Our starting design was a minibinder of 63 residues whose two helices lay against a DUF5753 domain-containing protein from Saccharothrix.

The binder began as: SEEEEEDEATYELFKRAYRNLKREYREAVASGKVSESELRQMKFNVDLAKRVVKLFKQYIKDR

The target was: MTAGETSIARFVSRLGRSQAKVEVLDLVRLMGQGRQLELDERKATSVAVYEPMSVPPALRTPEYSAALGVEHRDVEVLRDRLCVFYLHEAALHARVGDDEVMAGQLRALVDSPWPVRLVTFAVGGGACLLRPFEYLEFVDEPPVAYVGEHPDVAGGHREALAELDRLALSELASRLFLLERAGVFAAS

A model of the two together, with the target as the first chain:
């Protein structure tokens, strides 16, 4: 049970059997349907994403999403947001679909409308053990982090982003790395 | 304490949910393009979130 789920469970247990308990559970259900992430993204001034073992959902080609067996993400909400994507090198080696799917996916990262920055094994092997997350900042509200579609109350995300920024390749170096890796899949 | 920190973070999440639902409702009203039935459901959800925020605030006070 996550820290947020534990807090909610304590709260609900104190309400006893009541309509109030039903209402809290209904709100939690609404919060857990992915609607909160989309609403927060629409409002955010900046979005930062980290993915250690797969391509971030917003950057996936339809073929990559299909090969993973997941729904392809609609990115319209992010189109005009300041976004940065950190990706661990491990995601480029973790095979999804066949070589053509991987090559197409890596070329799509090169052509991304948002900065993509890589953390390599040489400088950040421990970083591949970090959970994926999305961090959103706002003008007049505190920042919020998501793991998947669930808000994450655990701290440390700003610190993790600062570390990723320090370790990651520049956008240019990342693009060159992606092109080389895409070539490997295309030649196999 | 860890529990107090968790509860404060949960309170912020509930408040955020309330603000987001309220904004969505206000935009739907202003658009004039959303059915009366859907507007009623949206308003119900806003009121629900508002009540939960008040309940959680009291819970924090009472601990």
């Amino acid at each position: 049970m996550t820290a947020g789920e534990t807090s909610i469970a304590r709260f609900v247990s104190r309400l006893g059997r009541s309509q109030a308990k039903v209402e809290v559970l209904d709100l939690v259900r609404l919060m857990g349907q992915g609607r909160q992430l989309e609403l927060d993204e629409r409002k955010a001034t900046s979005v930062a994403v980290y993915e250690p073992m797969s391509v971030p959902p917003a950057l996936r080609t339809p073929e990559y999403s299909a090969a993973l067996g997941v729904e392809h993400r609609d990115v319209e909400v992010l189109r005009d947001r300041l976004c940065v994507f950190y990706l661990h090198e491990a995601a480029l080696h973790a095979r999804v679909g066949d070589d053509e799917v991987m090559a197409g996916q890596l070329r799509a990262l090169v052509d991304s409308p948002w900065p993509v920055r890589l953390v390599t094994f040489a400088v950040g092997g421990g970083a591949c053990l970090l959970r994926p997350f999305e961090y959103l900042e706002f003008v007049d509200e505190p920042p919020v982090a998501y793991v998947g579609e669930h808000p994450d109350v655990a701290g440390g995300h700003r610190e993790a982003l600062a570390e990723l920024d320090r370790l990651a390749l520049s956008e240019l170096a990342s693009r060159l790395f992606l092109l080389e890796r895409a070539g490997v899949f295309a030649a196999s | 304490s860890e529990e107090e920190e968790e509860d404060e973070a949960t309170y912020e999440l509930f408040k955020r949910a309330y603000r987001n639902l309220k904004r969505e409702y206000r935009e739907a009203v202003a658009s004039g393009k959303v059915s009366e039935s859907e507007l009623r459901q949206m308003k119900f959800n806003v009121d629900l979130a508002k009540r939960v925020v008040k309940l959680f605030k009291q819970y924090i006070k009472d601990r």

The binder's first helix ran from target Ser7 and Arg10, across a hydrophobic patch around Met31, to Asp40 and Glu141. Its second helix covered target Phe11, Leu27 and the acidic edge at Glu23. Every structure and change in binding here was computed, and none was measured.

We began with F14Y+L48F. Binder Phe14 nestled among target Ile8, Phe11, Leu27 and Met31, while Leu48 touched target Glu23 and Asp26. The predicted result was a large loss relative to the starting design, with no reliable placement of the binder. Burying a hydroxyl in that greasy pocket may have been costly, though the bulky Phe48 could also have interfered.

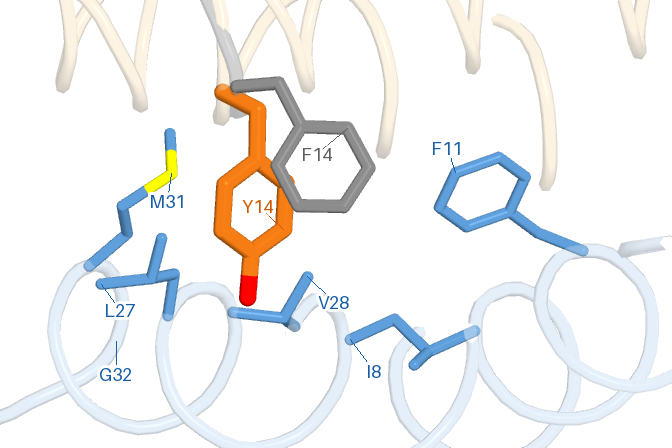
F14Y beside target Ile8, Phe11, Leu27 and Met31, with the old side chain gray, the new one orange and target residues blue. Here and below, any dashes link polar atoms that lie close in one sampled model; only those that persist from model to model count as bonds in the text.

In L13I+R16M, the old Leu13 rested on target Pro151 and Val153. Arg16 lay against target Asp40, Phe138 and Val144, paired with Glu141 and hydrogen-bonded to the Pro142 backbone. The modeled complex suggested essentially unchanged binding. Ile13 kept the leucine's partners, and Met16 touched target Asp40, Val144 and Pro151, so nonpolar packing perhaps offset the lost polar bonds.

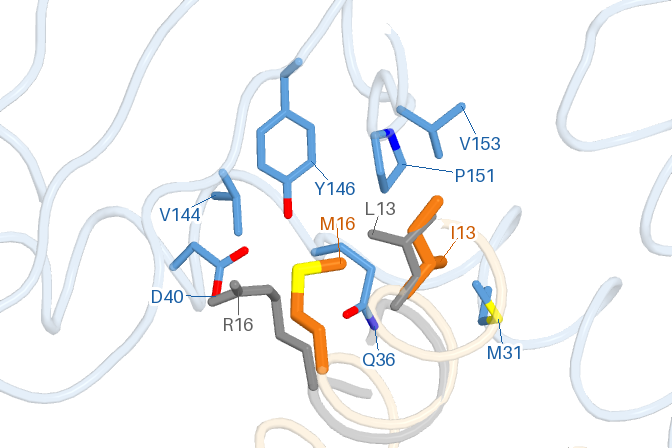
L13I+R16M among target Asp40, Val144, Pro151 and Val153.

Next came N20E+R23Y. Binder Asn20 touched target Leu39 and hydrogen-bonded to Asp40 and Lys43, and Arg23 leaned on that same lysine despite their like charges. We'd expect binding on par with the starting design's. Glu20 formed a salt bridge with target Lys43 but sat near Asp40, effects that may have canceled. Tyr23 found no lasting partner.

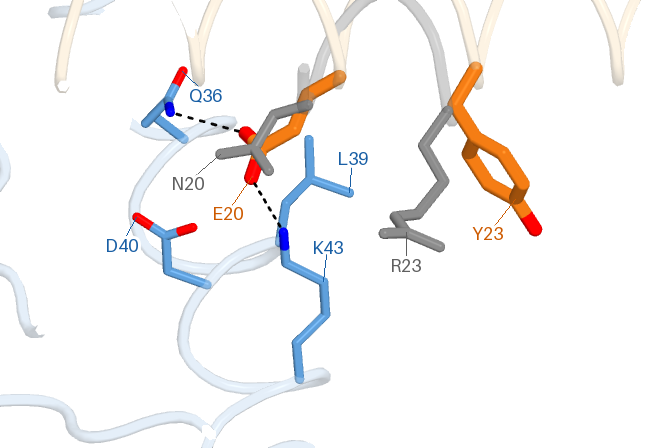
N20E+R23Y near target Leu39, Asp40 and Lys43.

E6T+F56L replaced a glutamate that touched target Ala3 and paired with Arg10, and a phenylalanine lying on target Phe11. The predicted complex was less stable. Thr6 touched target Ser7 and Leu56 still reached Phe11, but binder Glu3 and Asp7 shifted toward target Arg14, giving up hydrogen bonds. Either that rearrangement or the missing aromatic ring could have been responsible.

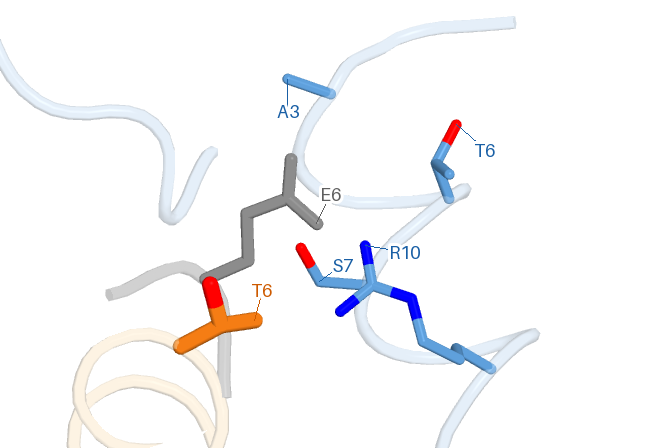
E6T near target Ala3, Ser7 and Arg10.

A9G+V52T altered Ala9, against target Val153, and Val52, against target Glu23, Val24 and Leu27. This variant tied with the starting design on predicted affinity. Gly9 only grazed the valine, while Thr52 retained target Val24 and Leu27, probably because threonine closely matches valine in shape.

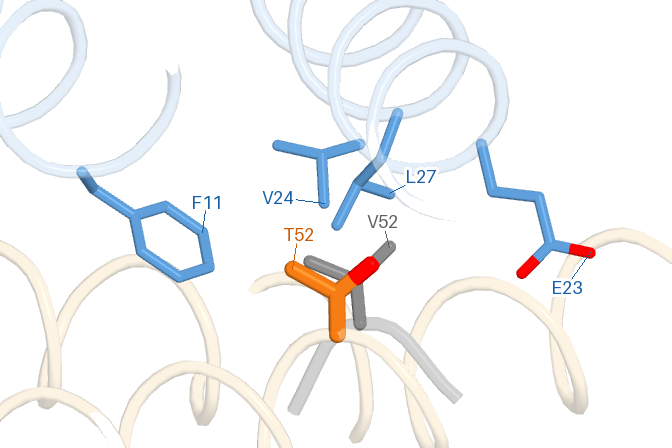
V52T among target Phe11, Glu23, Val24 and Leu27.

With E3L+L48S, we lost a glutamate that lay on target Arg10 with a backbone hydrogen bond, and the leucine beside target Glu23 and Asp26. The computed result was parity. Leu3 still rested on the arginine, and Ser48 hydrogen-bonded to target Glu23, suggesting that this acidic edge could accept a small polar neighbor.

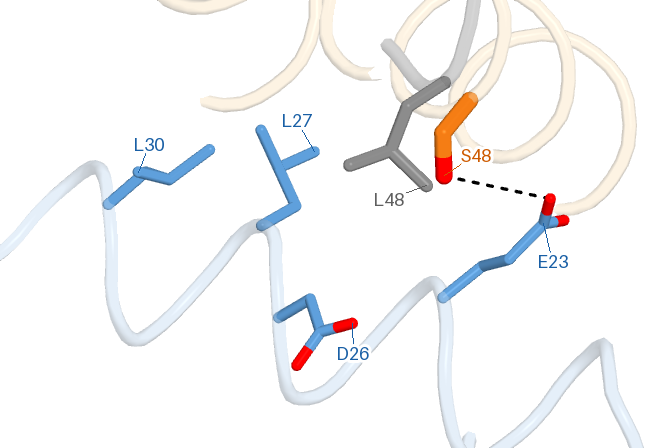
L48S near target Glu23, Asp26 and Leu27.

E6M+E12D changed Glu6, the partner of target Ala3 and Arg10, and Glu12, which just brushed target Pro142. The model suggested no real change in binding. Met6 skimmed target Ser7 and Val153, and Asp12 remained marginal. The Glu6 salt bridge thus seemed dispensable, casting some suspicion on F56L in the earlier pair.

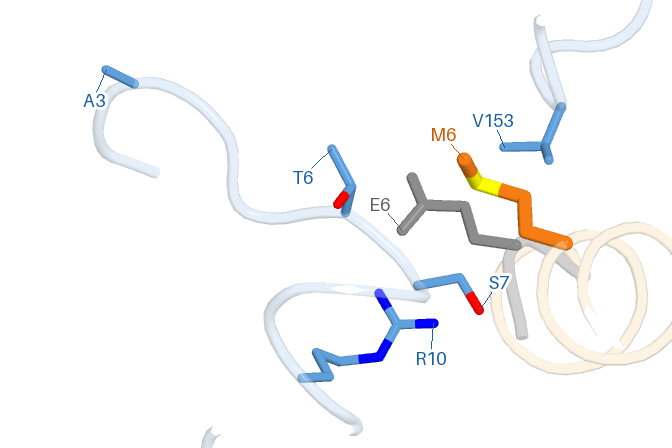
E6M near target Ala3, Ser7, Arg10 and Val153.

F14N+R23K exchanged the ring in the target's hydrophobic pocket and the arginine beside target Lys43. We'd expect weaker binding than the starting design's. Neither new side chain held a steady contact. Since an earlier variant had tolerated losing Arg23, the vacated pocket was the likelier cause.

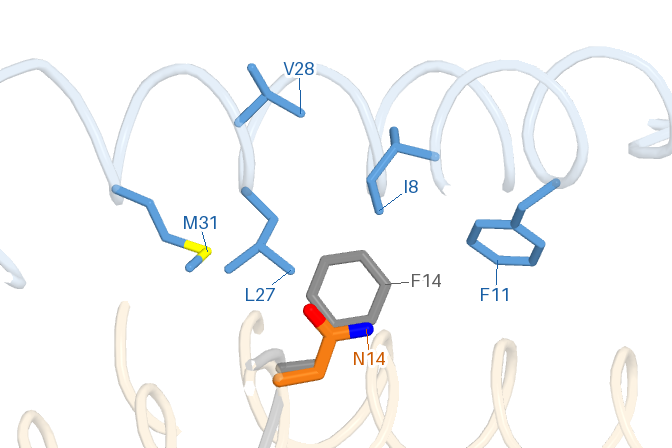
F14N facing target Ile8, Phe11, Leu27 and Met31.

In E3V+A17T, the outgoing Glu3 contacted target Arg10, and Ala17 touched target Met31. The modeled complex was about equally stable. Val3 stayed on the arginine, while Thr17 kept the methionine and hydrogen-bonded to target Gln36. There was apparently room at position 17, though the new bond may only have repaid the cost of shedding water.

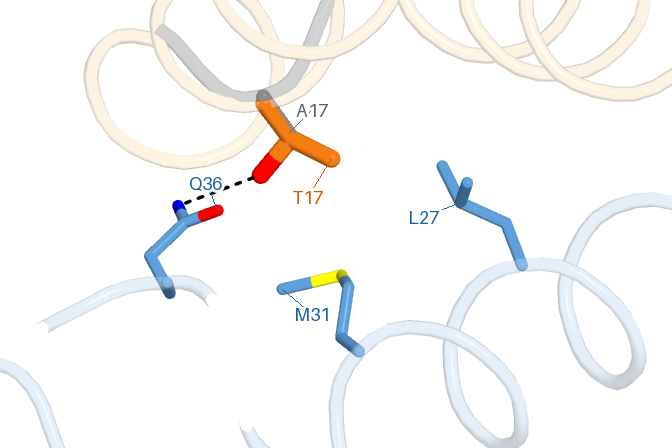
A17T beside target Leu27, Met31 and Gln36.

R19L+R63W removed Arg19's salt bridge with target Glu141 and the terminal arginine's glancing contact with target Arg14. On predicted affinity, it drew level with the starting design. Neither replacement engaged the target, so both positions were probably peripheral.

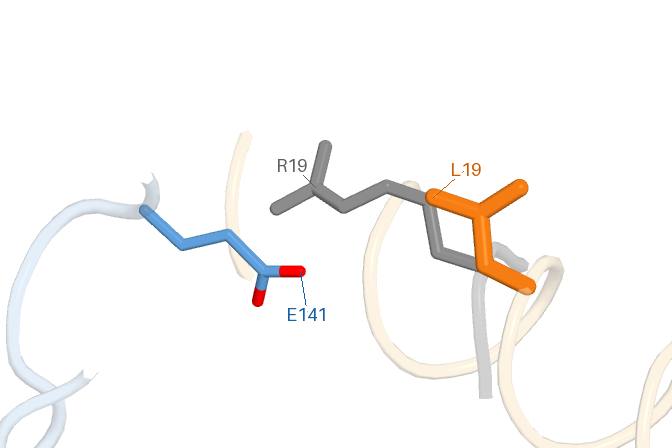
R19L near target Glu141.

A17V+V52T revisited the alanine on target Met31 and the valine on target Glu23, Val24 and Leu27. The computed result was a gain, and this variant became the current lead, carrying both mutations forward. Val17 packed against target Met31 and Gln36, and Thr52 held Val24 and Leu27. Binder Leu13 also reached target Met31, and Leu48 reached Leu27. Because V52T had appeared in a tie, nonpolar filling by Val17 was a plausible explanation, though it was never tested alone.

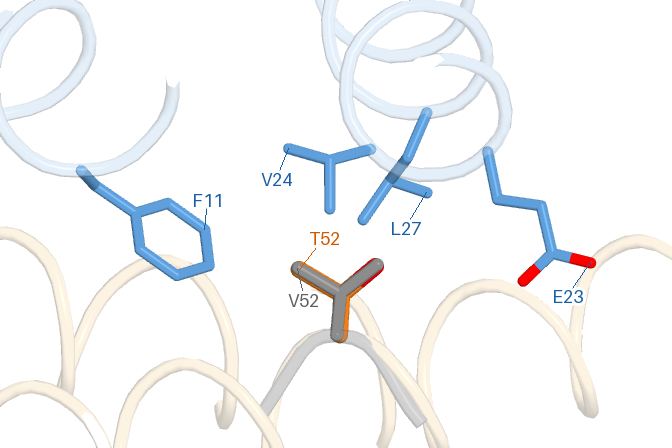
V52T beside target Phe11, Glu23, Val24 and Leu27.

On that background came N20Q+L48E. Binder Asn20 now hydrogen-bonded to target Gln36 and Asp40 and touched Leu39, while Leu48 met target Glu23, Asp26 and Leu27. The model suggested much looser binding than the current lead's and gave no trustworthy arrangement. Placing Glu48 beside the target's acids probably caused repulsion, although the longer Gln20 may have contributed.

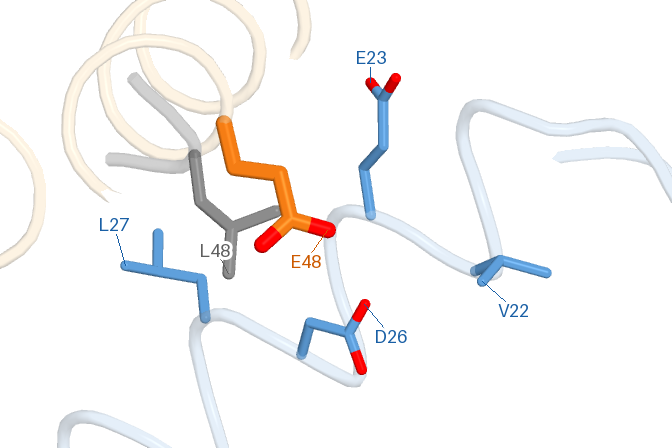
L48E near target Glu23, Asp26 and Leu27.

D7S+L13K replaced an aspartate bonded to target Ser7 and Arg10, and a leucine tucked against target Met31, Pro151 and Val153. We'd expect far weaker binding than the current lead's. The binder's position became too uncertain to read contacts. Losing a salt bridge and putting a charge among nonpolar groups could each have hurt.

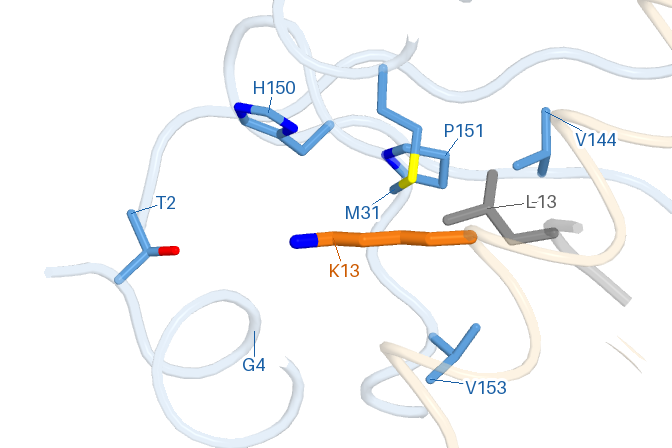
L13K among target Met31, Val144, Pro151 and Val153.

E5R+F44R changed binder residues that had no consistent contact with the target. The predicted complex was more stable, and this variant became the current lead with both mutations retained. Arg5 hydrogen-bonded to the backbone of target Val153 and lay on Ala154, while binder Leu21 picked up target Leu30. Arginine's long reach to that loop may have helped. Arg44 made no steady contact, but an indirect effect remained possible.

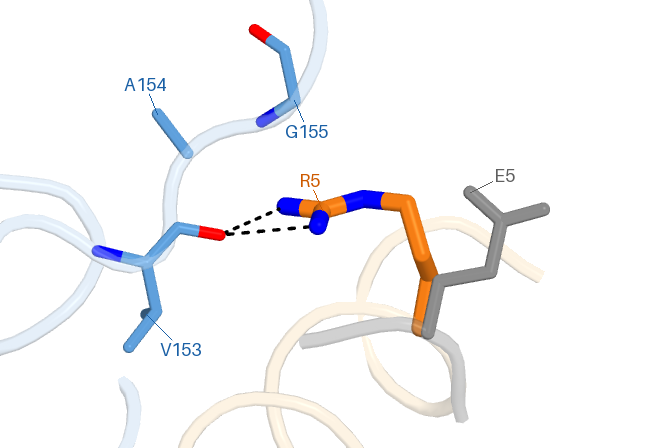
E5R beside target Val153, Ala154 and Gly155.

N45V+T52I altered Asn45, on target Leu30, and Thr52, on target Val24 and Leu27. Against the current lead, it lost on predicted affinity. Ile52 kept those partners, but Val45 scarcely reached target Leu30. Binder Leu21 also slipped off that leucine, and Leu48 off target Asp26. The larger isoleucine may have nudged the helix away, or valine may have fitted poorly at position 45.

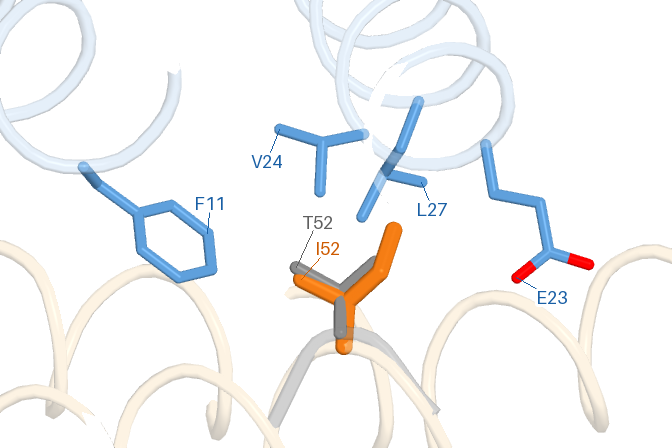
T52I among target Phe11, Glu23, Val24 and Leu27.

L48I+Y59F changed the leucine on target Glu23, Asp26 and Leu27, and the tyrosine on target Phe11 and Arg14. The computed result was a gain over the current lead, and both mutations were kept. Ile48 touched only target Glu23, whereas Phe59 added Arg10 to the tyrosine's partners. Binder Glu3 took over Glu6's salt bridge with that arginine, and Thr10 traded its hydrogen bond to target Ser7 for packing on Ile8. Dropping the hydroxyl perhaps let the ring settle better, but the two mutations' effects could not be separated.

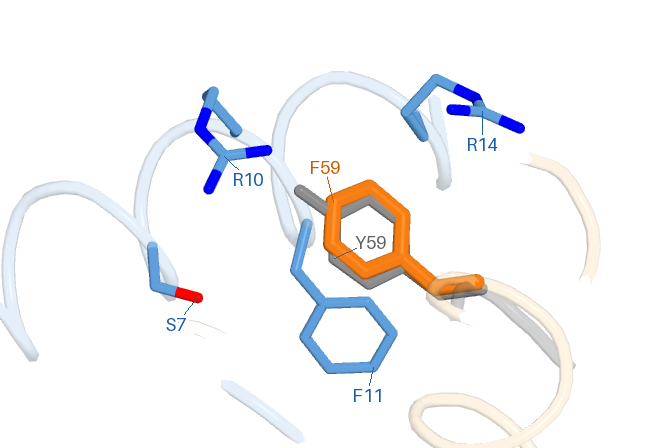
Y59F beside target Ser7, Arg10, Phe11 and Arg14.

That variant was the best overall, carrying E5R+A17V+F44R+L48I+V52T+Y59F. It had a confidently modeled interface and was predicted to bind far better than the starting design.

Its sequence was: SEEEREDEATYELFKRVYRNLKREYREAVASGKVSESELRQMKRNVDIAKRTVKLFKQFIKDR

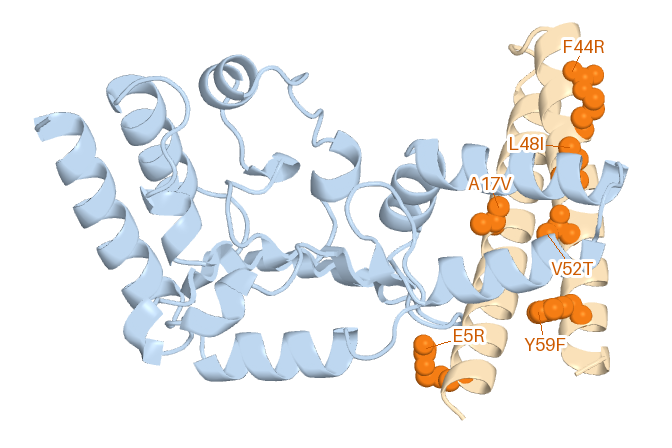
The final complex, with the target pale blue, the binder pale orange and side chains that differ from the start as orange spheres.

So what did this target want? With the caution that mutations always came in pairs, the predictions favored a nonpolar core on the binder: Phe14 in the pocket lined by target Ile8, Phe11, Leu27 and Met31, leucine or isoleucine at 13, valine at 17, and phenylalanines at 56 and 59 over target Phe11. Position 52 suited a compact branched side chain, and 48 a modest uncharged one.

Around that core, they favored keeping binder Asp7 against target Arg10, Asn20 near target Gln36 and Asp40, Asn45 on target Leu30, and Arg5 reaching the target's Val153 loop. Binder positions 3, 16, 19, 23 and 63 were more forgiving. The predictions argued against polar groups at 14, a charge at 13, an acid or bulky ring at 48, and extra bulk at 52.